The target was an EAL domain-containing protein from Pseudomonas.

Target sequence: MIELALQKIHHQNGAVLGHEVLARKTTVQGVQGPGVFMAGATDEDWERLDAEVIGLVLARAHELPARGILFINLSPASLLNLLHLSRLCQLVSGLSLSVCFEIPELSPLQGVDLEERLVMIRRHGIAVAIDDYGQDSADSARLKRHAWDFCKIDLPALARSINLDWVIDARDHCTRCGTGLILEKVEQEHLLCEVLLPLTGAARQGFGLSMPFLLPAAALAAS

Starting minibinder sequence: GFLKIFDKEEFEKILEKLKEAFVKSIKEKGNEKDLEKRIDRLDTYVRLARHNAKRELKQTGDKEEAAELFKEMVLAYAEEFNNPHLKEFVESQ

Predicted starting complex, target first:
């Protein structure tokens, strides 16, 4: 059974920007993310998972945090399947929720094909975020070609960088174009202090700031 | 304040005023490249803020607090992108 976990995302001033919605499965080994419980899964399995997560968000909307934007991951499979993606967008647009889809790194889907998906998503009133920025050398082209509402920068990639030019270039582009910056995977703030200087205005999330929390099962039993 | 955002017709009027202030700052800086796309991003963000405020109102019944949440979200956007006319308009509400 899939459960929802939520991880808070904060503005630089501490105010809540939103929460990332994370899929979890509880086993005797502990709580697992999709990287473990979807091992060997087919594209159809991934499409089903994304639909299940959105279905849970719909069913449990009254229990979700009231403040901020809900950031929901899309699998490459859901992004590639235009009919399925359209159905997910229709489900979400029927809600009184503020939603942003996190768009995965997907090298085959680029240019006109990616633009088509992003335009369709945004026409439903759903924002789009480029995810894991900094992990792939092609990220700059993807960021600059399309209209992104948010850019999620991978802090481990930034911390490993000898040269900050790529993140400064991304920051300047995003500032110019109205794309919000989110620093992800923040774990030890003092270790990243100097690398954070170019990004002082960015929102942030990570285990060092706030651990994901499971949506309580007791709320379902009370209904 | 932003108490009128919960009425659809009044919200669309407020959104147009937000866009006017946003565009005014951009024109004063002399770089209108991608202006339509930038307006689109603001439009999306403001509608997200309104959805969030509507949900807050439904959960708490406190219209003033829900309108303040909307104001806080749009102000954060104005500050992030250093848009002084948008910031001034939002603060005046």
């Amino acid at each position: 059974m899939i459960e929802l976990a939520l991880q808070k995302i904060h503005h630089q001033n501490g105010a809540v920007l939103g929460h990332e919605v994370l899929a979890r499965k509880t086993t005797v080994q502990g709580v697992q993310g999709p990287g473990v419980f979807m091992a060997g899964a087919t594209d159809e399995d991934w499409e089903r998972l994304d639909a299940e997560v959105i279905g849970l968000v719909l069913a449990r909307a009254h229990e979700l945090p009231a403040r901020g934007i809900l950031f929901i991951n899309l699998s490459p499979a859901s992004l590639l399947n235009l009919l399925h993606l359209s159905r997910l967008c229709q489900l979400v647009s029927g809600l009184s929720l503020s939603v942003c889809f996190e768009i995965p790194e997907l090298s085959p889907l680029q240019g006109v094909d990616l633009e088509e998906r992003l335009v369709m998503i945004r026409r439903h009133g759903i924002a789009v975020a480029i995810d894991d920025y900094g992990q792939d050398s092609a990220d700059s082209a993807r960021l600059k070609r399309h209209a992104w509402d948010f850019c999620k920068i991978d802090l481990p990639a930034l911390a490993r960088s000898i040269n900050l030019d790529w993140v400064i270039d991304a920051r300047d582009h995003c500032t110019r174009c109205g794309t919000g910056l989110i620093l992800e995977k923040v774990e030890q703030e003092h270790l990243l202090c100097e690398v954070l200087l170019p990004l002082t205005g960015a929102a942030r999330q990570g285990f060092g700031l706030s651990m994901p929390f499971l949506l309580p099962a007791a709320a379902l039993a009370a209904s | 304040g932003f108490l009128k955002i919960f009425d659809k017709e009044e919200f669309e009027k407020i959104l147009e005023k937000l866009k006017e202030a946003f565009v005014k700052s951009i024109k004063e800086k002399g770089n209108e490249k991608d202006l339509e796309k930038r307006i689109d991003r603001l439009d999306t963000y403001v509608r997200l803020a309104r959805h969030n405020a509507k949900r807050e109102l439904k959960q708490t019944g406190d219209k003033e607090e829900a309108a303040e949440l909307f104001k806080e979200m749009v102000l954060a956007y104005a500050e992030e992108f250093n848009n002084p006319h948008l910031k001034e308009f939002v603060e005046s509400q």

All structures and effects described here came from comparing computed predictions, and none was measured.

## Candidate 1: L48->N and E80->N

L48, in binder helix 2, rested against target I69 and S98 and hydrogen-bonded to S98 through its backbone, while E80, in helix 3, only grazed target G180 and L181. Replacing both with asparagine was predicted to weaken binding greatly, and the starting design remained the incumbent. No reliable complex emerged. Losing leucine's nonpolar contact was the likelier cause, although neither substitution was tested alone.

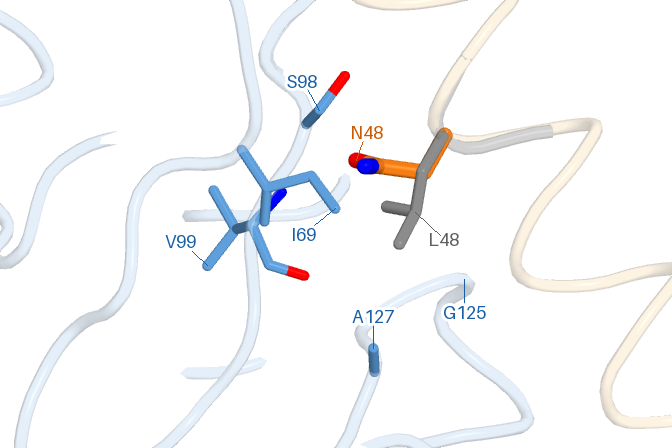
L48->N laid onto the earlier pose near target I69, S98 and A127, with the old side chain gray, the new one orange and target residues blue. These views use one predicted model apiece and draw its polar contacts as dashes; the description keeps to bonds found in a majority of the models.

## Candidate 2: F81->N

F81, in binder helix 3, lay against target T175, G178 and T179. Asparagine here brought a large predicted loss. The binder could not be placed with confidence, suggesting that a small amide was a poor substitute for the ring's broad surface.

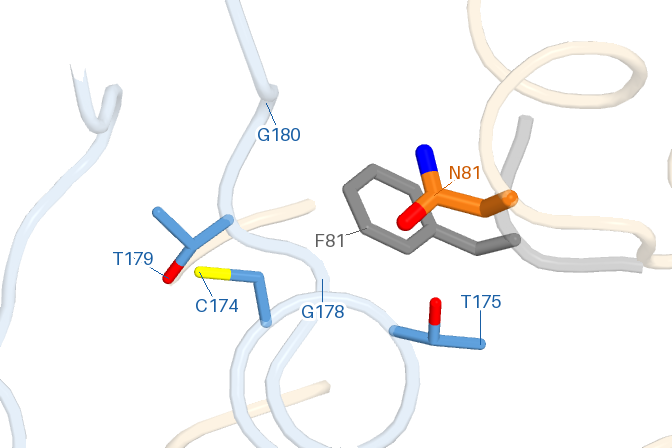
F81->N beside target T175, G178 and T179.

## Candidate 3: Q59->I

Q59, in binder helix 2, brushed target A61, H62, L64 and A66. Isoleucine left predicted binding essentially unchanged and was not retained. It made only a glancing contact with target A66, so the position probably contributed little.

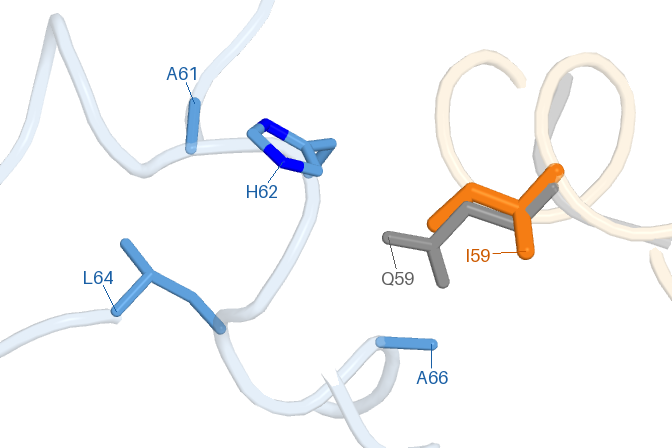
Q59->I with target A61, H62, L64 and A66.

## Candidate 4: F81->T

Threonine replaced the binder's F81 ring, which had covered target T175, G178 and T179. Binding was predicted to weaken sharply. As with asparagine, no dependable pose resulted, supporting the inference that this site needed a large nonpolar side chain.

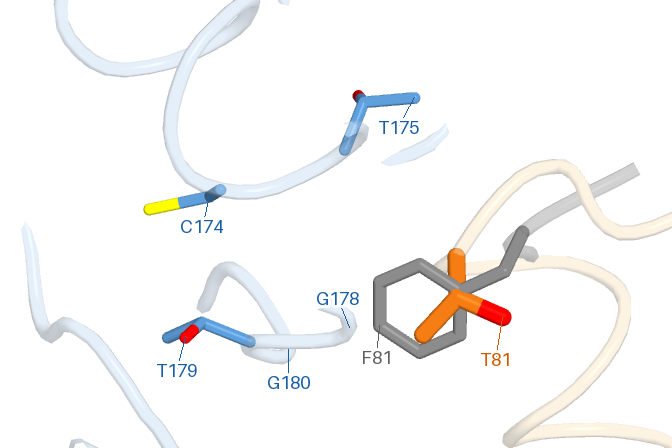
F81->T near target T175, G178 and T179.

## Candidate 5: A76->W

A76, in binder helix 3, scarcely reached target H11. Tryptophan produced a predicted loss. Its bulk may have been hard to accommodate, but there was no trustworthy pose in which to check this.

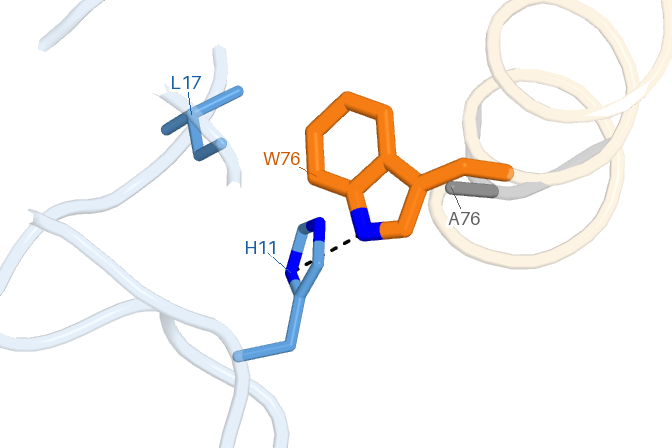
A76->W alongside target H11 and L17.

## Candidate 6: H51->K

H51, in binder helix 2, leaned on target loop residues L97 and S98. Lysine was predicted to strengthen binding greatly, and this candidate became the incumbent. K51 hydrogen-bonded to the backbone of target L95 and L97. Its long, flexible chain probably carried a donor to carbonyl groups that the shorter, stiffer histidine had not engaged.

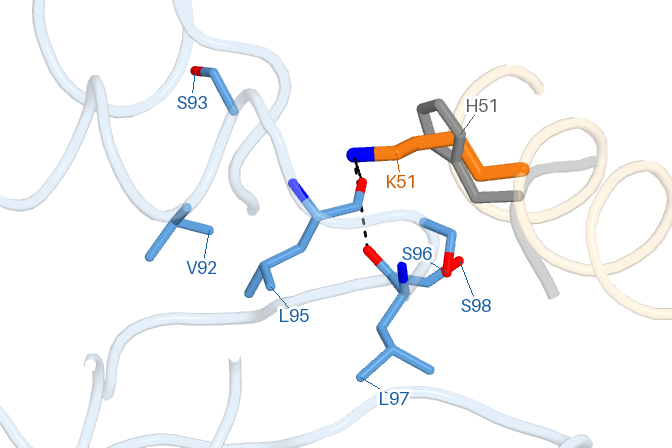
H51->K beside target L95, S96, L97 and S98.

## Candidate 7: F22->Y and D40->I

F22, in binder helix 1, had no persistent target contact, and D40, in helix 2, hydrogen-bonded through its backbone to target R122. Together the substitutions gave a large predicted gain, and both were carried forward.

I40 settled against target R122 and A147, while Y22 just reached target C177. Binder K37 gained contact with target R145, H146 and A147, although binder R55 lost its bond to target P65, and binder E72 its salt bridge to target R67. Better nonpolar packing around position 40 was a plausible explanation, but neither substitution could be credited separately.

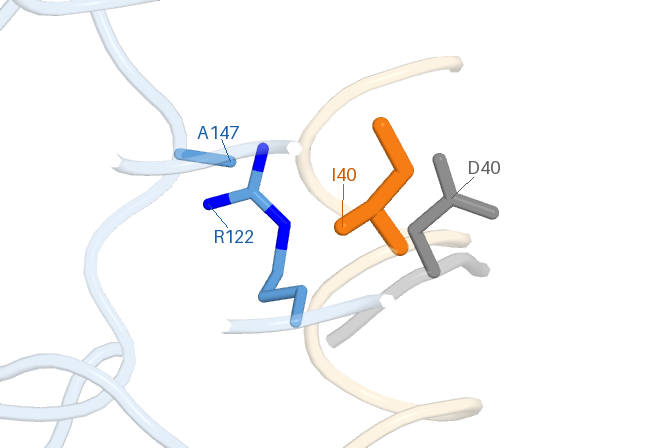
D40->I with target R122 and A147.

## Candidate 8: N52->L

N52, in binder helix 2, sat against target R67 and G68 and hydrogen-bonded to the G68 backbone and to S98. A large predicted loss followed its replacement by leucine. L52 merely skimmed target A66 and S98, and binder E65 lost a salt bridge to target R67. Since leucine is similar in size, the missing amide hydrogen bonds were the likely cause.

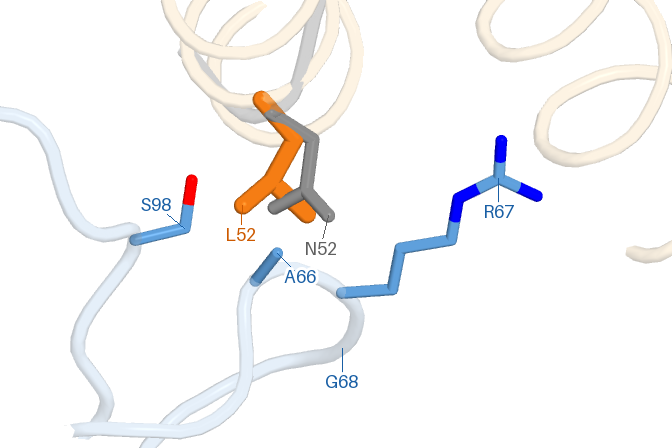
N52->L near target A66, R67, G68 and S98.

## Candidate 9: D34->N and R41->A

Binder loop residue D34 formed a salt bridge with target R176 and touched C177. R41, in binder helix 2, paired with target D149 and bonded to the backbone of D149 and G178. The double substitution was predicted to weaken binding. Both salt bridges disappeared, leaving N34 against target C177 and A41 against G178. Either lost charge pair, or alanine's small surface, could have been responsible.

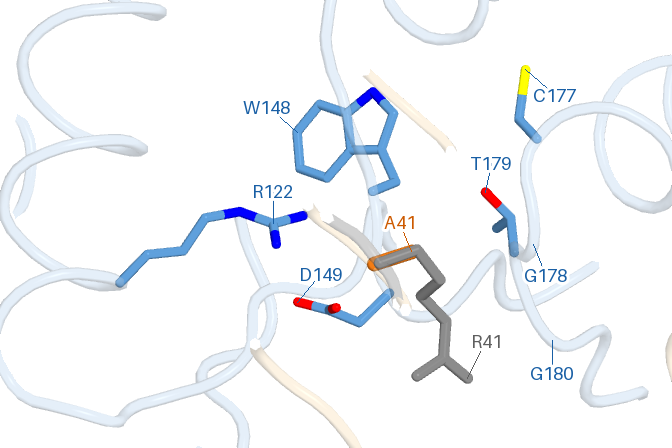
R41->A beside target W148, D149, C177 and G178.

## Candidate 10: E56->I

E56, in binder helix 2, made a salt bridge with target R67. With isoleucine, predicted binding weakened. I56 touched target A66 instead, and binder N52 lost its hydrogen bond to target S98. The new nonpolar contact apparently did not compensate for these polar interactions.

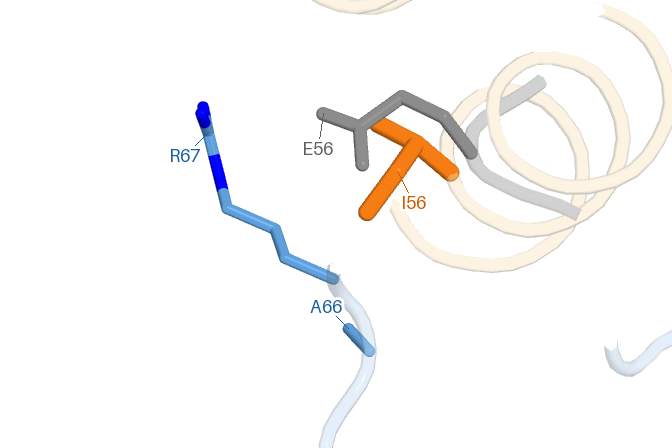
E56->I with target A66 and R67.

## Candidate 11: R38->E

R38, in binder helix 2, lay along target R176 and C177 and hydrogen-bonded to the R176 backbone, despite the neighboring positive charge. Reversing its charge caused a large predicted loss. No credible pose remained. Glutamate might have attracted target R176, but its side chain cannot donate a hydrogen bond to a backbone carbonyl, which probably mattered more.

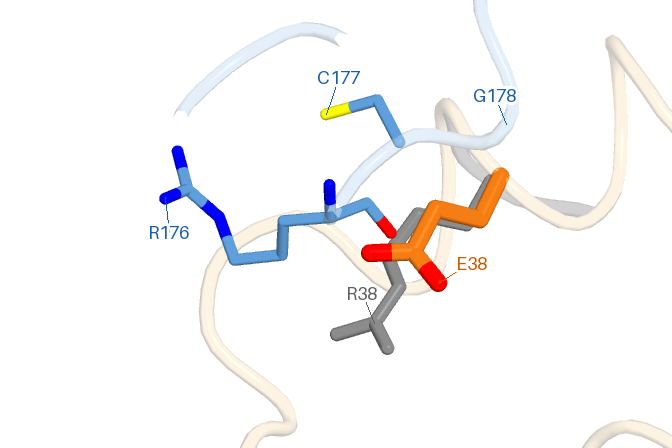
R38->E laid onto the earlier pose beside target R176, C177 and G178.

## Candidate 12: N52->Q

Glutamine lengthened binder N52, whose hydrogen bonds had gone to target G68 and S98. This substitution was predicted to weaken binding. Q52 still touched target R67 but bonded to the A66 backbone instead, and binder L48 lost contact with target I69. The loss was milder than with leucine, suggesting that both the amide and its reach mattered.

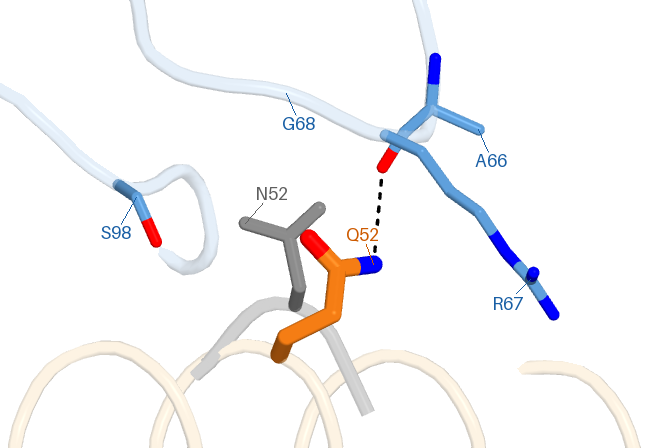
N52->Q alongside target A66, R67, G68 and S98.

## Candidate 13: K51->N

In the incumbent, binder K51 hydrogen-bonded to the backbone of target L95. Asparagine made no appreciable difference to predicted binding, so lysine stayed. N51 fitted against target S96, L97 and S98 and bonded to the L97 backbone. A hydrogen bond to this loop therefore seemed more important than a positive charge.

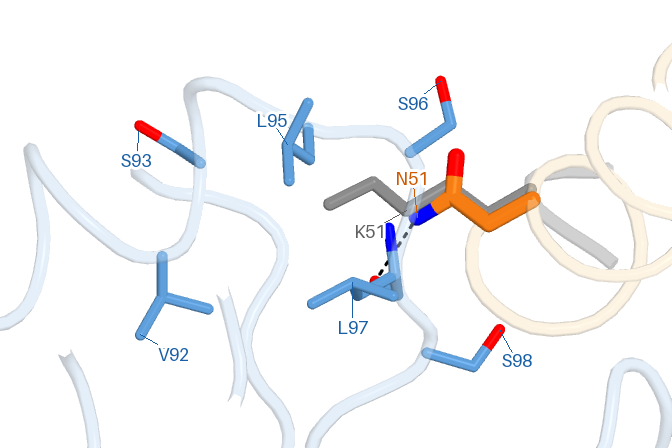
K51->N near target L95, S96, L97 and S98.

## Candidate 14: K37->R and K51->Q

K37, in binder helix 2, contacted target R145, H146 and A147, while binder K51 bonded to the target L95 backbone. The pair of substitutions was predicted to weaken binding substantially.

R37 kept lysine's contacts and added hydrogen bonds to the backbone of target K144 and R145. Q51 touched target S96 and L97 but made no backbone bond. That absence fitted the pattern at position 51, although R37 could also have contributed, as nearby binder I40 lost contact with target A147.

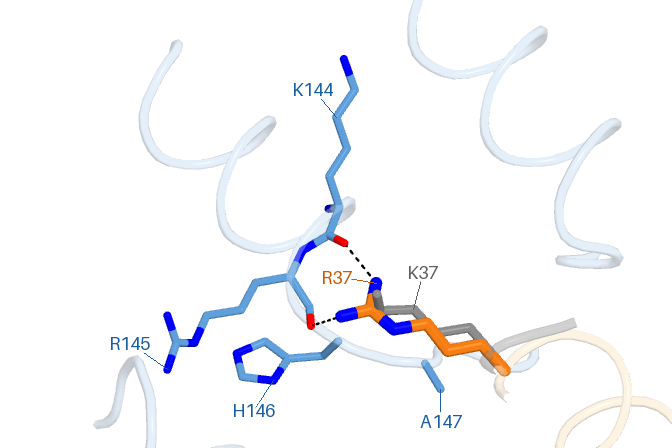
K37->R with target K144, R145, H146 and A147.

## Candidate 15: R41->I

Binder R41 held a salt bridge to target D149 and hydrogen bonds to the backbone of D149 and G178. Isoleucine yielded a predicted gain, making this candidate the incumbent. I41 nestled against target A147, W148, C177 and G178, and binder K37 gained a bond to the target K144 backbone. The salt bridge was evidently dispensable. Filling this patch with a branched nonpolar side chain probably helped, something alanine had been too small to do.

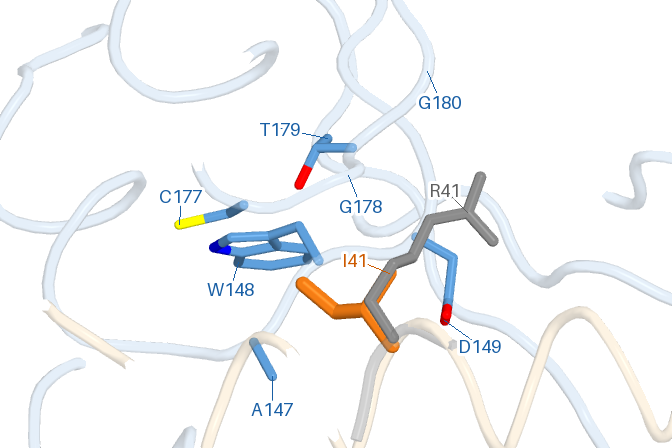
R41->I beside target A147, W148, D149, C177 and G178.

## Candidate 16: R38->Q

Binder R38 still bonded to the target R176 backbone and rested against R176 and C177. Glutamine was predicted to leave binding about the same, and the incumbent stood. Q38 preserved the backbone bond and the C177 contact. Taken with the glutamate result, this suggested that the position needed a hydrogen-bond donor, which could be neutral.

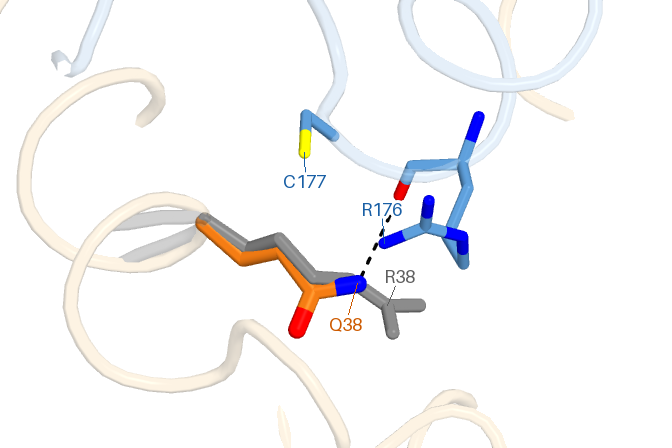
R38->Q near target R176 and C177.

## The final design and the target's preferences

Candidate 15 was the best design overall. It carried F22->Y, D40->I, R41->I and H51->K, and was predicted to bind much more strongly than the starting design, with a confidently modelled interface.

Final sequence: GFLKIFDKEEFEKILEKLKEAYVKSIKEKGNEKDLEKRIIILDTYVRLARKNAKRELKQTGDKEEAAELFKEMVLAYAEEFNNPHLKEFVESQ

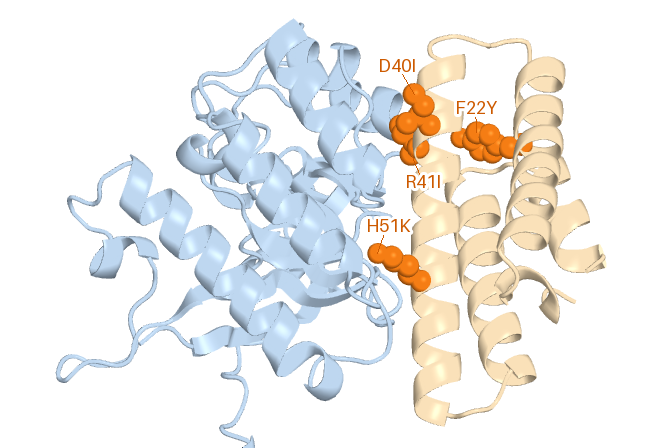
The final complex, with the target pale blue, the binder pale orange and side chains differing from the start as orange spheres.

The predictions favored a binder whose helix 2 offered hydrogen-bond donors to the target's backbone. Arginine or glutamine served at binder position 38, facing target R176, and lysine or asparagine at 51, facing the target's L95–L97 loop. Position 52 favored the short amide of asparagine, while binder R55, never varied, engaged the backbone of target A61 and L64–A66. An acidic side chain at binder position 56 suited target R67.

Nonpolar bulk supplied the other favored contacts: binder I41 against target A147, W148 and C177, and binder F81 against target T175, G178 and T179. Binder I40 and L48 appeared to play similar roles, though their evidence came only from paired substitutions. The predictions argued against small polar residues at binder position 81, a negative charge at 38, a longer or nonpolar side chain at 52, isoleucine at 56 and tryptophan at 76.